# Mutating a nanobody against an HTH lysR-type domain

Target, HTH lysR-type domain-containing protein from Gammaproteobacteria: MIDELRSMAIFAETIKQGSFRAAAKELKLSPSVVSYQVTQLEKSVGTALIYRSTRKLSLTSEGGVLYQYALNMLQAAQQGLNQVALETKS

Starting nanobody, the first baseline, numbered sequentially along the chain: QVQLQESGGGLVQAGGSLRLSCAASGSTSSIADMGWYRQAPGKEREFVAAITSGGIIVYADSVKGRFTISRDNAKNTVYLQMNSLKPEDTAVYYCAVLLSSSGYQPYWGQGTQVTVSS

Predicted complex (target, then binder):
Amino acid sequence: MIDELRSMAIFAETIKQGSFRAAAKELKLSPSVVSYQVTQLEKSVGTALIYRSTRKLSLTSEGGVLYQYALNMLQAAQQGLNQVALETKS
Amino acid sequence: QVQLQESGGGLVQAGGSLRLSCAASGSTSSIADMGWYRQAPGKEREFVAAITSGGIIVYADSVKGRFTISRDNAKNTVYLQMNSLKPEDTAVYYCAVLLSSSGYQPYWGQGTQVTVSS
Repeated sequence: MIDELRSMAIFAETIKQGSFRAAAKELKLSPSVVSYQVTQLEKSVGTALIYRSTRKLSLTSEGGVLYQYALNMLQAAQQGLNQVALETKS
Repeated sequence: QVQLQESGGGLVQAGGSLRLSCAASGSTSSIADMGWYRQAPGKEREFVAAITSGGIIVYADSVKGRFTISRDNAKNTVYLQMNSLKPEDTAVYYCAVLLSSSGYQPYWGQGTQVTVSS
């Protein structure tokens, strides 16, 4: 579970940005680290999440499901951190 | 700050079609995801469909094969073509937008009513 949270976040950013390179830039990681983390997530869940064509990134059915849950996870985390920061400053 | 304008809702008989549109304006320099959610009376808001700036598409199982999402990046507009509509599709449909650089908090539209009569 804990190890998957980071990989899920990296996966979600990859899909949101549309490429490993764009996600790597946003996350300040190398594209190879981003690709590795997505691969480790696929191994952990036991199924492919993306199709890696030479032209564009696309999601498997399972990848689409996980992407939506990963976005919910990140939204909740960001909301919680933002709420605590507002209470501390006020 | 982003303003969203939905259109295309209305009343239609079962088996009919509607096409929803949502245009984003304001600080729209870097839109990542555009999508649709819906909320029926007494139910929680549920995911319907989304499309990323790179063209990655996701559908909820309940609408696969009947709904088609597309976007026009030049116009910052997302569309939802809804075919073979069922009374169960009756809901307020909300447009949602994520910006590439502003984290994961979506901007929401005001919603447009879709009513499918039997």

Every effect described here comes from an interface score computed by a structure prediction model, and the structures are computed too; nothing was measured.

## S100→I/S101→D

The S100→I/S101→D mutant underperforms the baseline in silico. Both residues sit in CDR3 of the binder. In the baseline, the backbone of S100 hydrogen-bonds to the target's Q17, while S101 only grazes the target's E26. In the mutant, I100's backbone bonds to K16 instead and D101 has no lasting contact. Further away, A32 loses its contact with K16, and I56 loses I15 and L57. One possible factor is charge: an acidic D101 has little to gain near the equally acidic E26.

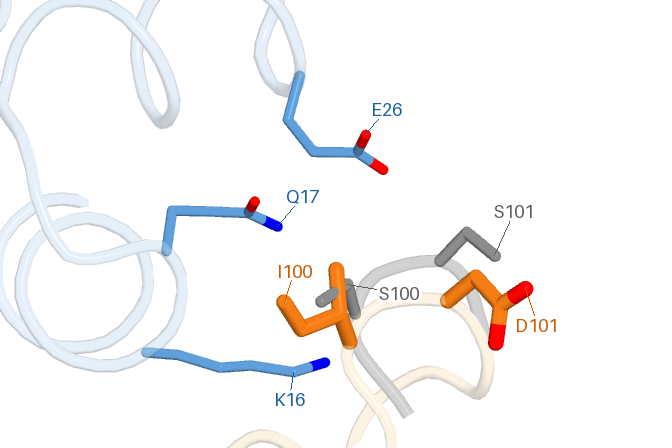
Close-up of S100→I/S101→D near target residues K16, Q17 and E26, with the old side chains gray, the new ones orange and the target's residues blue. These views use one predicted model apiece and draw its polar contacts as dashes; some don't hold up in repeat predictions, and the text doesn't count them.

## L98→R

L98→R is predicted to diminish binding. In the baseline, this CDR3 leucine rests against the target's K16. The arginine that replaces it leaves K16 and makes only marginal contact with the target's L71 and Q75. Like charges probably explain much of this, since arginine and lysine are both positive.

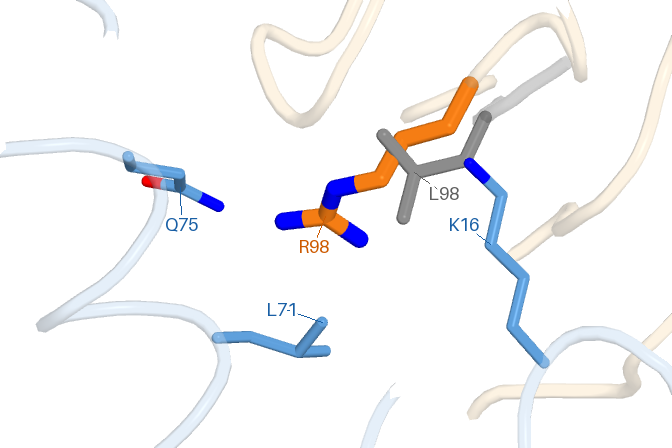
Close-up of L98→R near target residues K16, L71 and Q75.

## S53→Q

With S53→Q, the modelled interface stays about level with the baseline. S53, in CDR2, has only a slight contact with the target's K16. The longer glutamine side chain hydrogen-bonds to the backbone of K16, but elsewhere the binder's K64 loses its hydrogen bond to the target's S61. The gain and the loss may roughly cancel. The mutation is not carried forward.

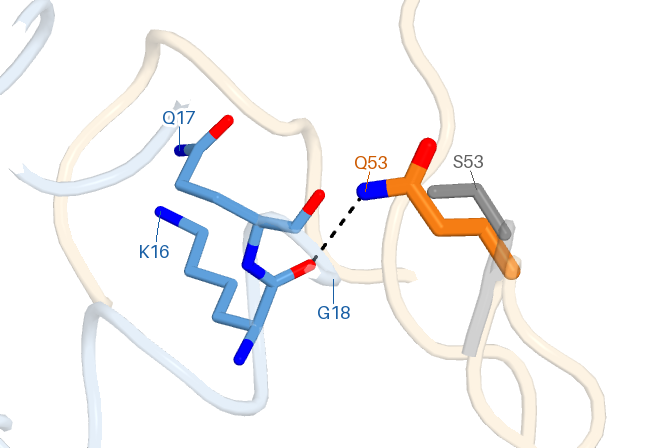
Close-up of S53→Q near target residues K16, Q17 and G18.

## A32→Y/S100→N/S101→R

The triple mutant A32→Y/S100→N/S101→R scores below the baseline. In CDR1, Y32 still lies against the target's K16, as A32 did. In CDR3, N100 loses the backbone hydrogen bond to Q17 and merely brushes K16 and Q17, while R101 finds no stable partner. Nearby, L99 loses its backbone hydrogen bond to K16, and Y104 loses its own contact with that lysine. Adding a positive arginine to a loop that sits beside K16 may contribute, though the three changes cannot be separated.

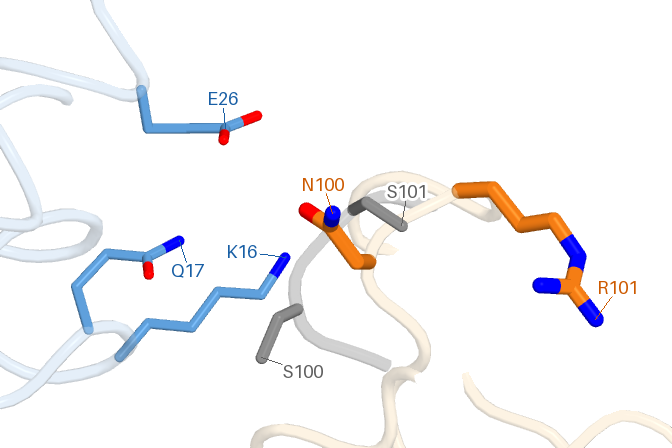
Close-up of S100→N/S101→R near target residues K16, Q17 and E26.

## D33→N/V58→N/Q105→N

The D33→N/V58→N/Q105→N mutant outperforms the baseline in silico, and all three asparagines are carried forward. The contacts are mixed. N33, in CDR1, loses the hydrogen bond that D33 made to the target's Y67. N105, in CDR3, gives up Q105's hydrogen bonds to Q79 and to the backbone of Q75, keeping only light contacts.

In CDR2, N58 keeps V58's contact with G64, adds L59 and hydrogen-bonds to the backbone of G64. The framework residue Y37 also gains a hydrogen bond to the target's Q68. The polar side chain at position 58 is a plausible source of the gain, because valine's cannot hydrogen-bond, but this mutant alone doesn't isolate it.

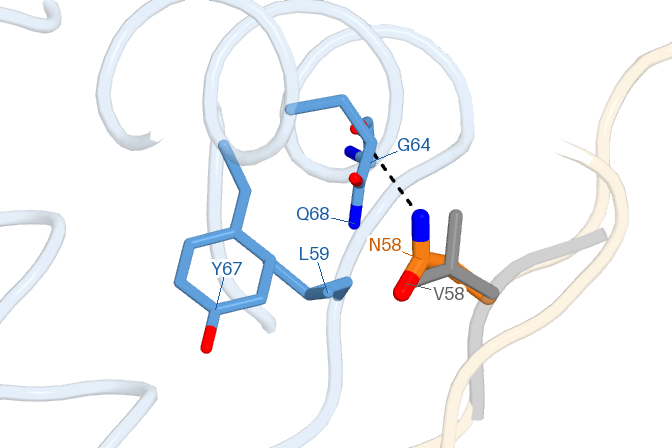
Close-up of V58→N near target residues L59, G64, Y67 and Q68.

## L99→Y/Y104→H/N105→S

For L99→Y/Y104→H/N105→S, all in CDR3, the modelled interface deteriorates sharply. In the baseline, L99's backbone hydrogen-bonds to the target's K16. Y104 hydrogen-bonds to E13, lies against K16, L71, L74 and Q75, and makes a backbone hydrogen bond to Q78. The mutant has no reliable predicted placement on the target, so its new contacts can't be read. Histidine, smaller and more polar than tyrosine, may be a poor substitute beside two leucines, but the loss can't be assigned to one change.

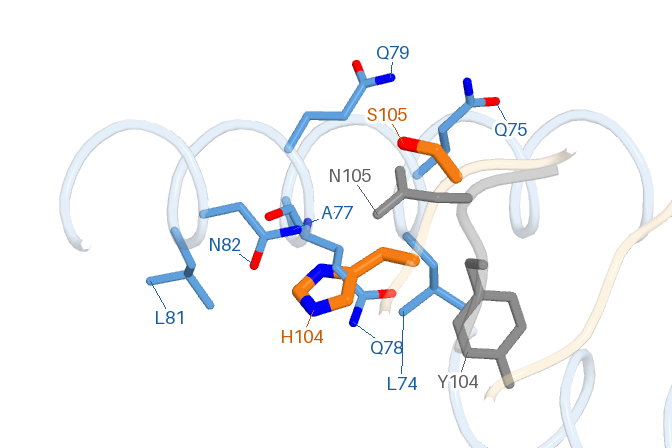
Close-up of Y104→H/N105→S, laid onto the earlier design's pose, near target residues L74, Q75, A77, Q78, Q79, L81 and N82.

## L99→F

On its own, L99→F is predicted to diminish binding strongly. F99 keeps the backbone hydrogen bond to the target's K16, so the damage appears next door: S100 loses its backbone hydrogen bond to Q17, and Y104 loses the one to Q78. The bulkier aromatic ring probably disturbs how this CDR3 loop settles.

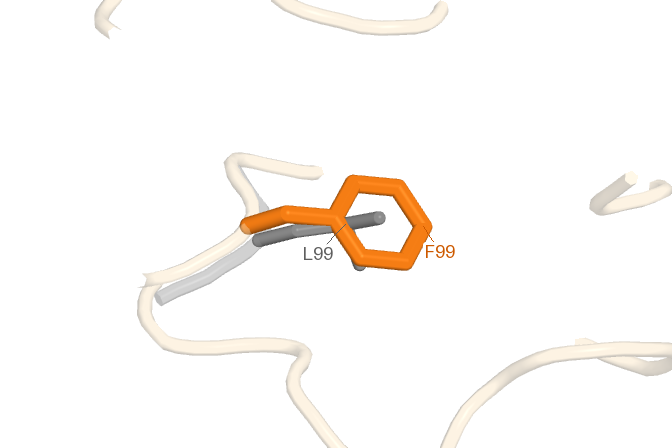
Close-up of L99→F, with no target residue close enough to be drawn.

## N58→T/Y104→N/P106→L

The N58→T/Y104→N/P106→L mutant falls far below the baseline. It puts three baseline contacts at stake: N58 on L59 and G64, Y104 on its broad patch around E13, K16, L71 and L74, and P106 on Q75. Again the model offers no trustworthy position for the mutant, so the contacts cannot say which change matters most. Asparagine does lack the large aromatic ring that tyrosine lays across the target's leucines, which could account for part of the drop.

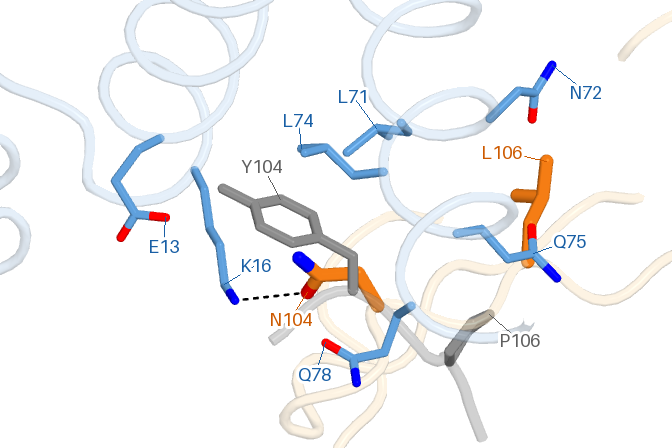
Close-up of Y104→N/P106→L near target residues E13, K16, L71, N72, L74, Q75 and Q78.

## N58→V

N58→V, which restores the starting residue in CDR2, makes the modelled interface worse. V58 still touches the target's G64 but loses L59 and the hydrogen bond to G64's backbone. K64 also drops its bond to S61, while N33 gains one to Y67. Valine's nonpolar side chain cannot replace asparagine's hydrogen bond, the likeliest reason for the decline. As a single mutation, this one isolates the preference for asparagine over valine in this baseline.

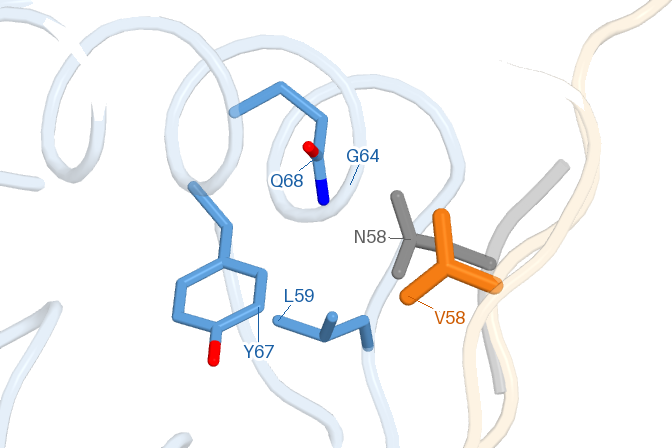
Close-up of N58→V near target residues L59, G64, Y67 and Q68.

## T52→I

T52→I is predicted to boost binding, and I52 joins the baseline. In CDR2, T52 rests against the target's I15 alone, whereas I52 reaches I15, K16 and Y67. Around it, N33 regains a hydrogen bond to Y67, and S53 hydrogen-bonds to the backbone of K16 and touches Q17. A larger, fully nonpolar side chain likely suits the surface around I15 better.

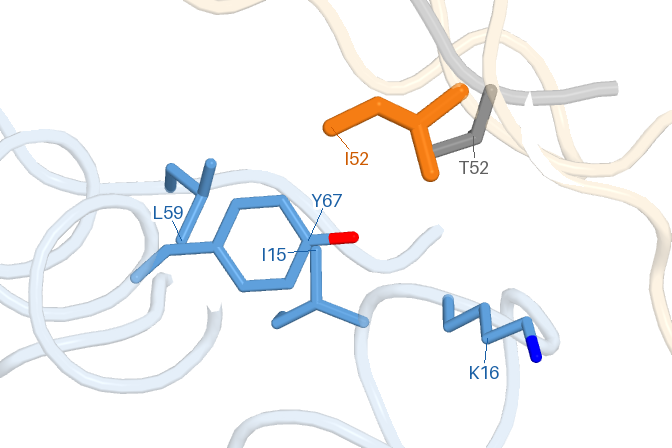
Close-up of T52→I near target residues I15, K16, L59 and Y67.

## G54→L/S100→R

The G54→L/S100→R mutant underperforms in silico. In CDR2, G54 just brushes the target's K56, and L54 has no persistent contact at all. In CDR3, R100 appears to gain: its backbone hydrogen-bonds to both K16 and Q17, and it also lies against Q17. Yet I52 loses K16 and S53 loses Q17. A nonpolar leucine without a partner may be a cost, but the contacts don't settle the matter.

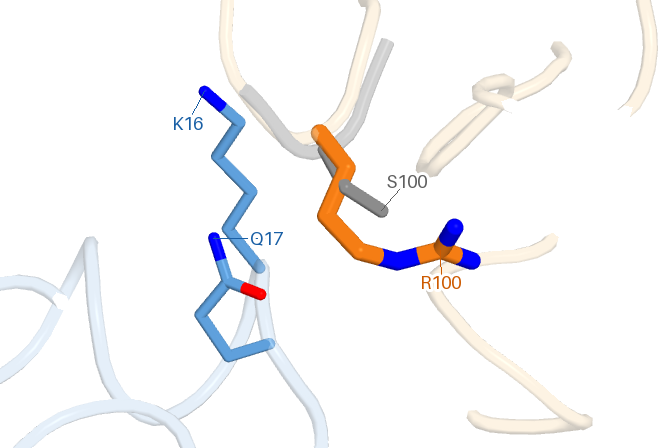
Close-up of S100→R near target residues K16 and Q17.

## I52→F/L98→M

With I52→F/L98→M, the modelled interface deteriorates. F52 touches the same target residues as I52, namely I15, K16 and Y67, and M98 adds K16 to L98's contact with L71. The losses lie around them: N33's hydrogen bond to Y67, and S53's contacts with K16 and Q17. Phenylalanine's greater bulk may crowd the neighbouring residues, though the pair leaves that open.

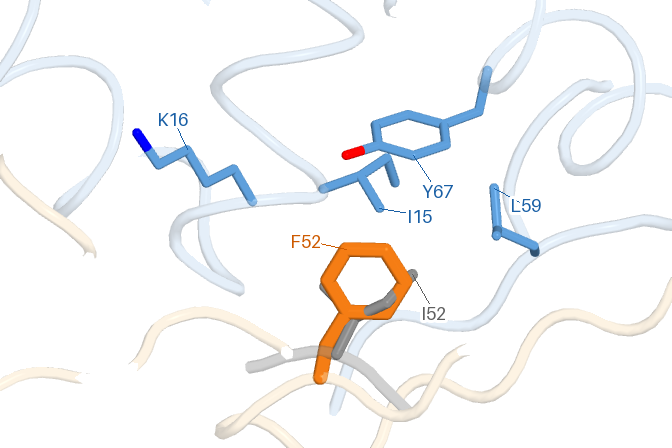
Close-up of I52→F near target residues I15, K16, L59 and Y67.

## I57→L/P106→W

I57→L/P106→W improves the modelled interface, and both mutations are carried forward. In CDR2, L57 makes the same faint contact with the target's L59 as I57 did. In CDR3, P106 hardly meets Q75, while W106 lies against both L71 and Q75. Y104 adds a hydrogen bond to the backbone of E13, L98 regains K16, and N105 trades its hydrogen bond to Q79 for contact with Q78. Tryptophan's large aromatic surface is the likelier contributor, but the two changes were not tested apart.

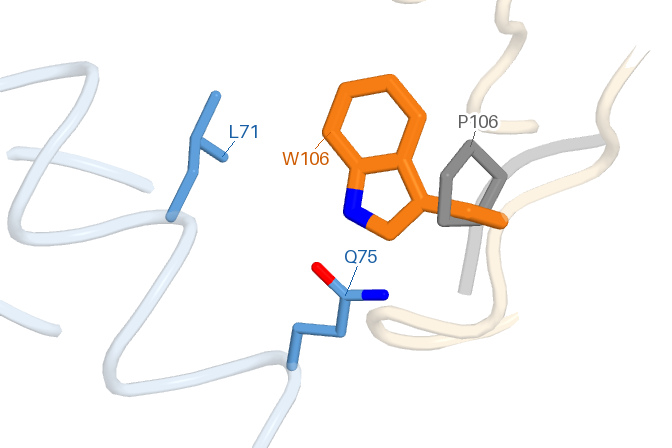
Close-up of P106→W near target residues L71 and Q75.

## G54→F

G54→F, a single mutation in CDR2, lowers the predicted interface quality. The glycine only skims the target's K56, whereas F54 gains a contact with G18. That extra contact doesn't translate into a better prediction, and the contacts alone don't explain why. The large side chain may simply fit poorly here.

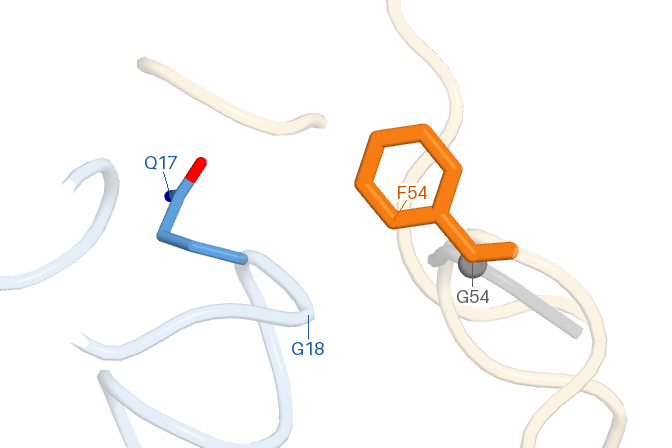
Close-up of G54→F near target residues Q17 and G18.

## I52→F/N105→M

The I52→F/N105→M mutant is predicted to bind far less well than the baseline. F52 keeps I15 and Y67 but loses K16. In CDR3, M105 touches Q78 and Q79 but gives up N105's hydrogen bond to the target's N82. Exchanging a polar side chain for a nonpolar one among polar target residues is a plausible cost, mixed here with the change at position 52.

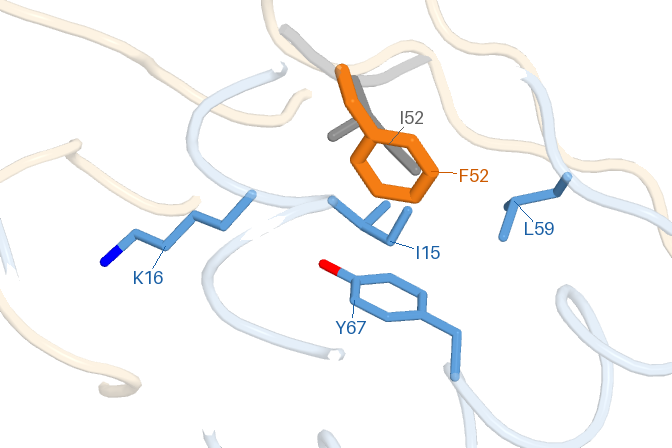
Close-up of I52→F near target residues I15, K16, L59 and Y67.

## L98→P/W106→I

L98→P/W106→I brings a large predicted loss. In the baseline, L98 rests against the target's K16 and W106 covers L71 and Q75. The model can't place the mutant dependably, so no new contacts can be compared. Proline's rigidity may upset the CDR3 loop, but isoleucine also removes the tryptophan's aromatic surface, and the two effects remain entangled.

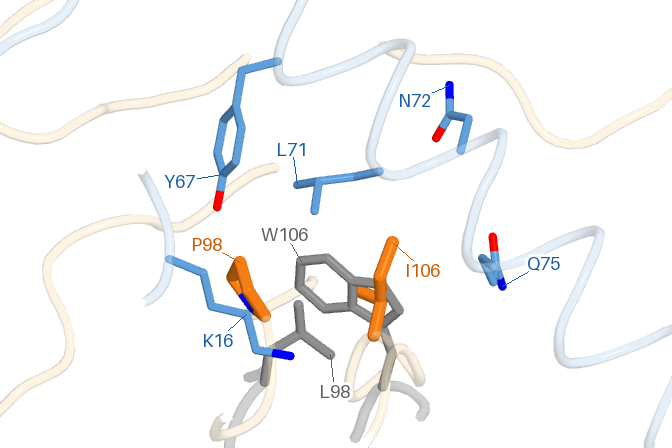
Close-up of L98→P/W106→I near target residues K16, Y67, L71, N72 and Q75.

## I52→F/L98→M/Y104→F

The I52→F/L98→M/Y104→F mutant performs far worse than the baseline in silico. F52 and M98 keep the target contacts of the residues they replace. F104 still covers K16, L71 and L74 and adds A12, but both of Y104's hydrogen bonds to E13 disappear, and its backbone bond moves from Q78 to Q75. N105 also loses Q78 and N82, and W106 loses Q75. Phenylalanine lacks tyrosine's hydroxyl, which fits the lost E13 bonds, although three changes share the result.

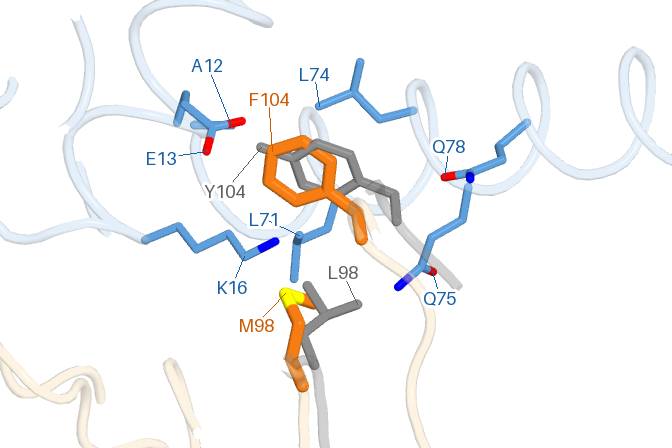
Close-up of I52→F/L98→M/Y104→F at positions 98 and 104, near target residues A12, E13, K16, L71, L74, Q75 and Q78.

## The resulting design

The best design is the baseline that followed I57→L/P106→W. It carries D33→N, T52→I, I57→L, V58→N, Q105→N and P106→W, and its modelled interface is far better than the starting one.

Best design: QVQLQESGGGLVQAGGSLRLSCAASGSTSSIANMGWYRQAPGKEREFVAAIISGGILNYADSVKGRFTISRDNAKNTVYLQMNSLKPEDTAVYYCAVLLSSSGYNWYWGQGTQVTVSS

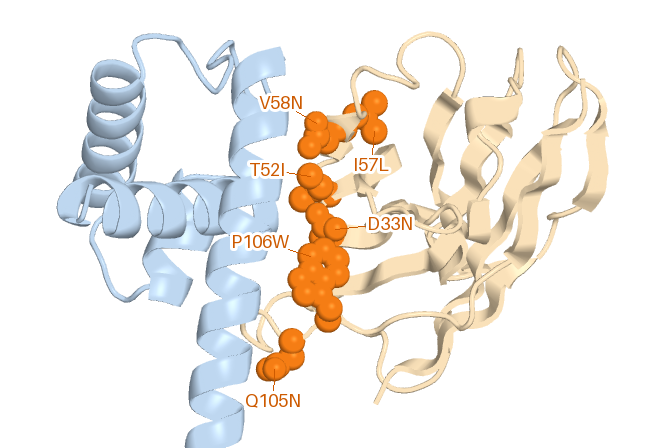
The whole final complex, with the target pale blue, the binder pale orange and the side chains that differ from the start shown as orange spheres.

## What this target wants from a binder

The predictions favor a CDR3 centered on Y104, whose aromatic ring covers L71 and L74 while its polar group suits E13. Every mutant that replaces it does far worse, though always alongside other changes. L99 is best left alone: phenylalanine by itself is costly. At position 98, leucine suits K16, and a positive arginine does not. W106 seems to add useful aromatic surface over L71 and Q75, and a polar asparagine at 105 looks preferable to methionine beside Q78 and N82, but neither was tested singly.

In CDR2, position 52 wants a medium-sized nonpolar side chain. Isoleucine beats threonine directly, while phenylalanine appears only in losing combinations. Position 58 favors asparagine, which can hydrogen-bond to G64, over valine. G54 should stay small, since phenylalanine hurts even while gaining a contact. S53 tolerates glutamine without benefit.

S100 is best kept, if tentatively, as each replacement came in a weaker combination. More broadly, an added contact is no guarantee of a better prediction: what neighbouring residues lose can matter as much.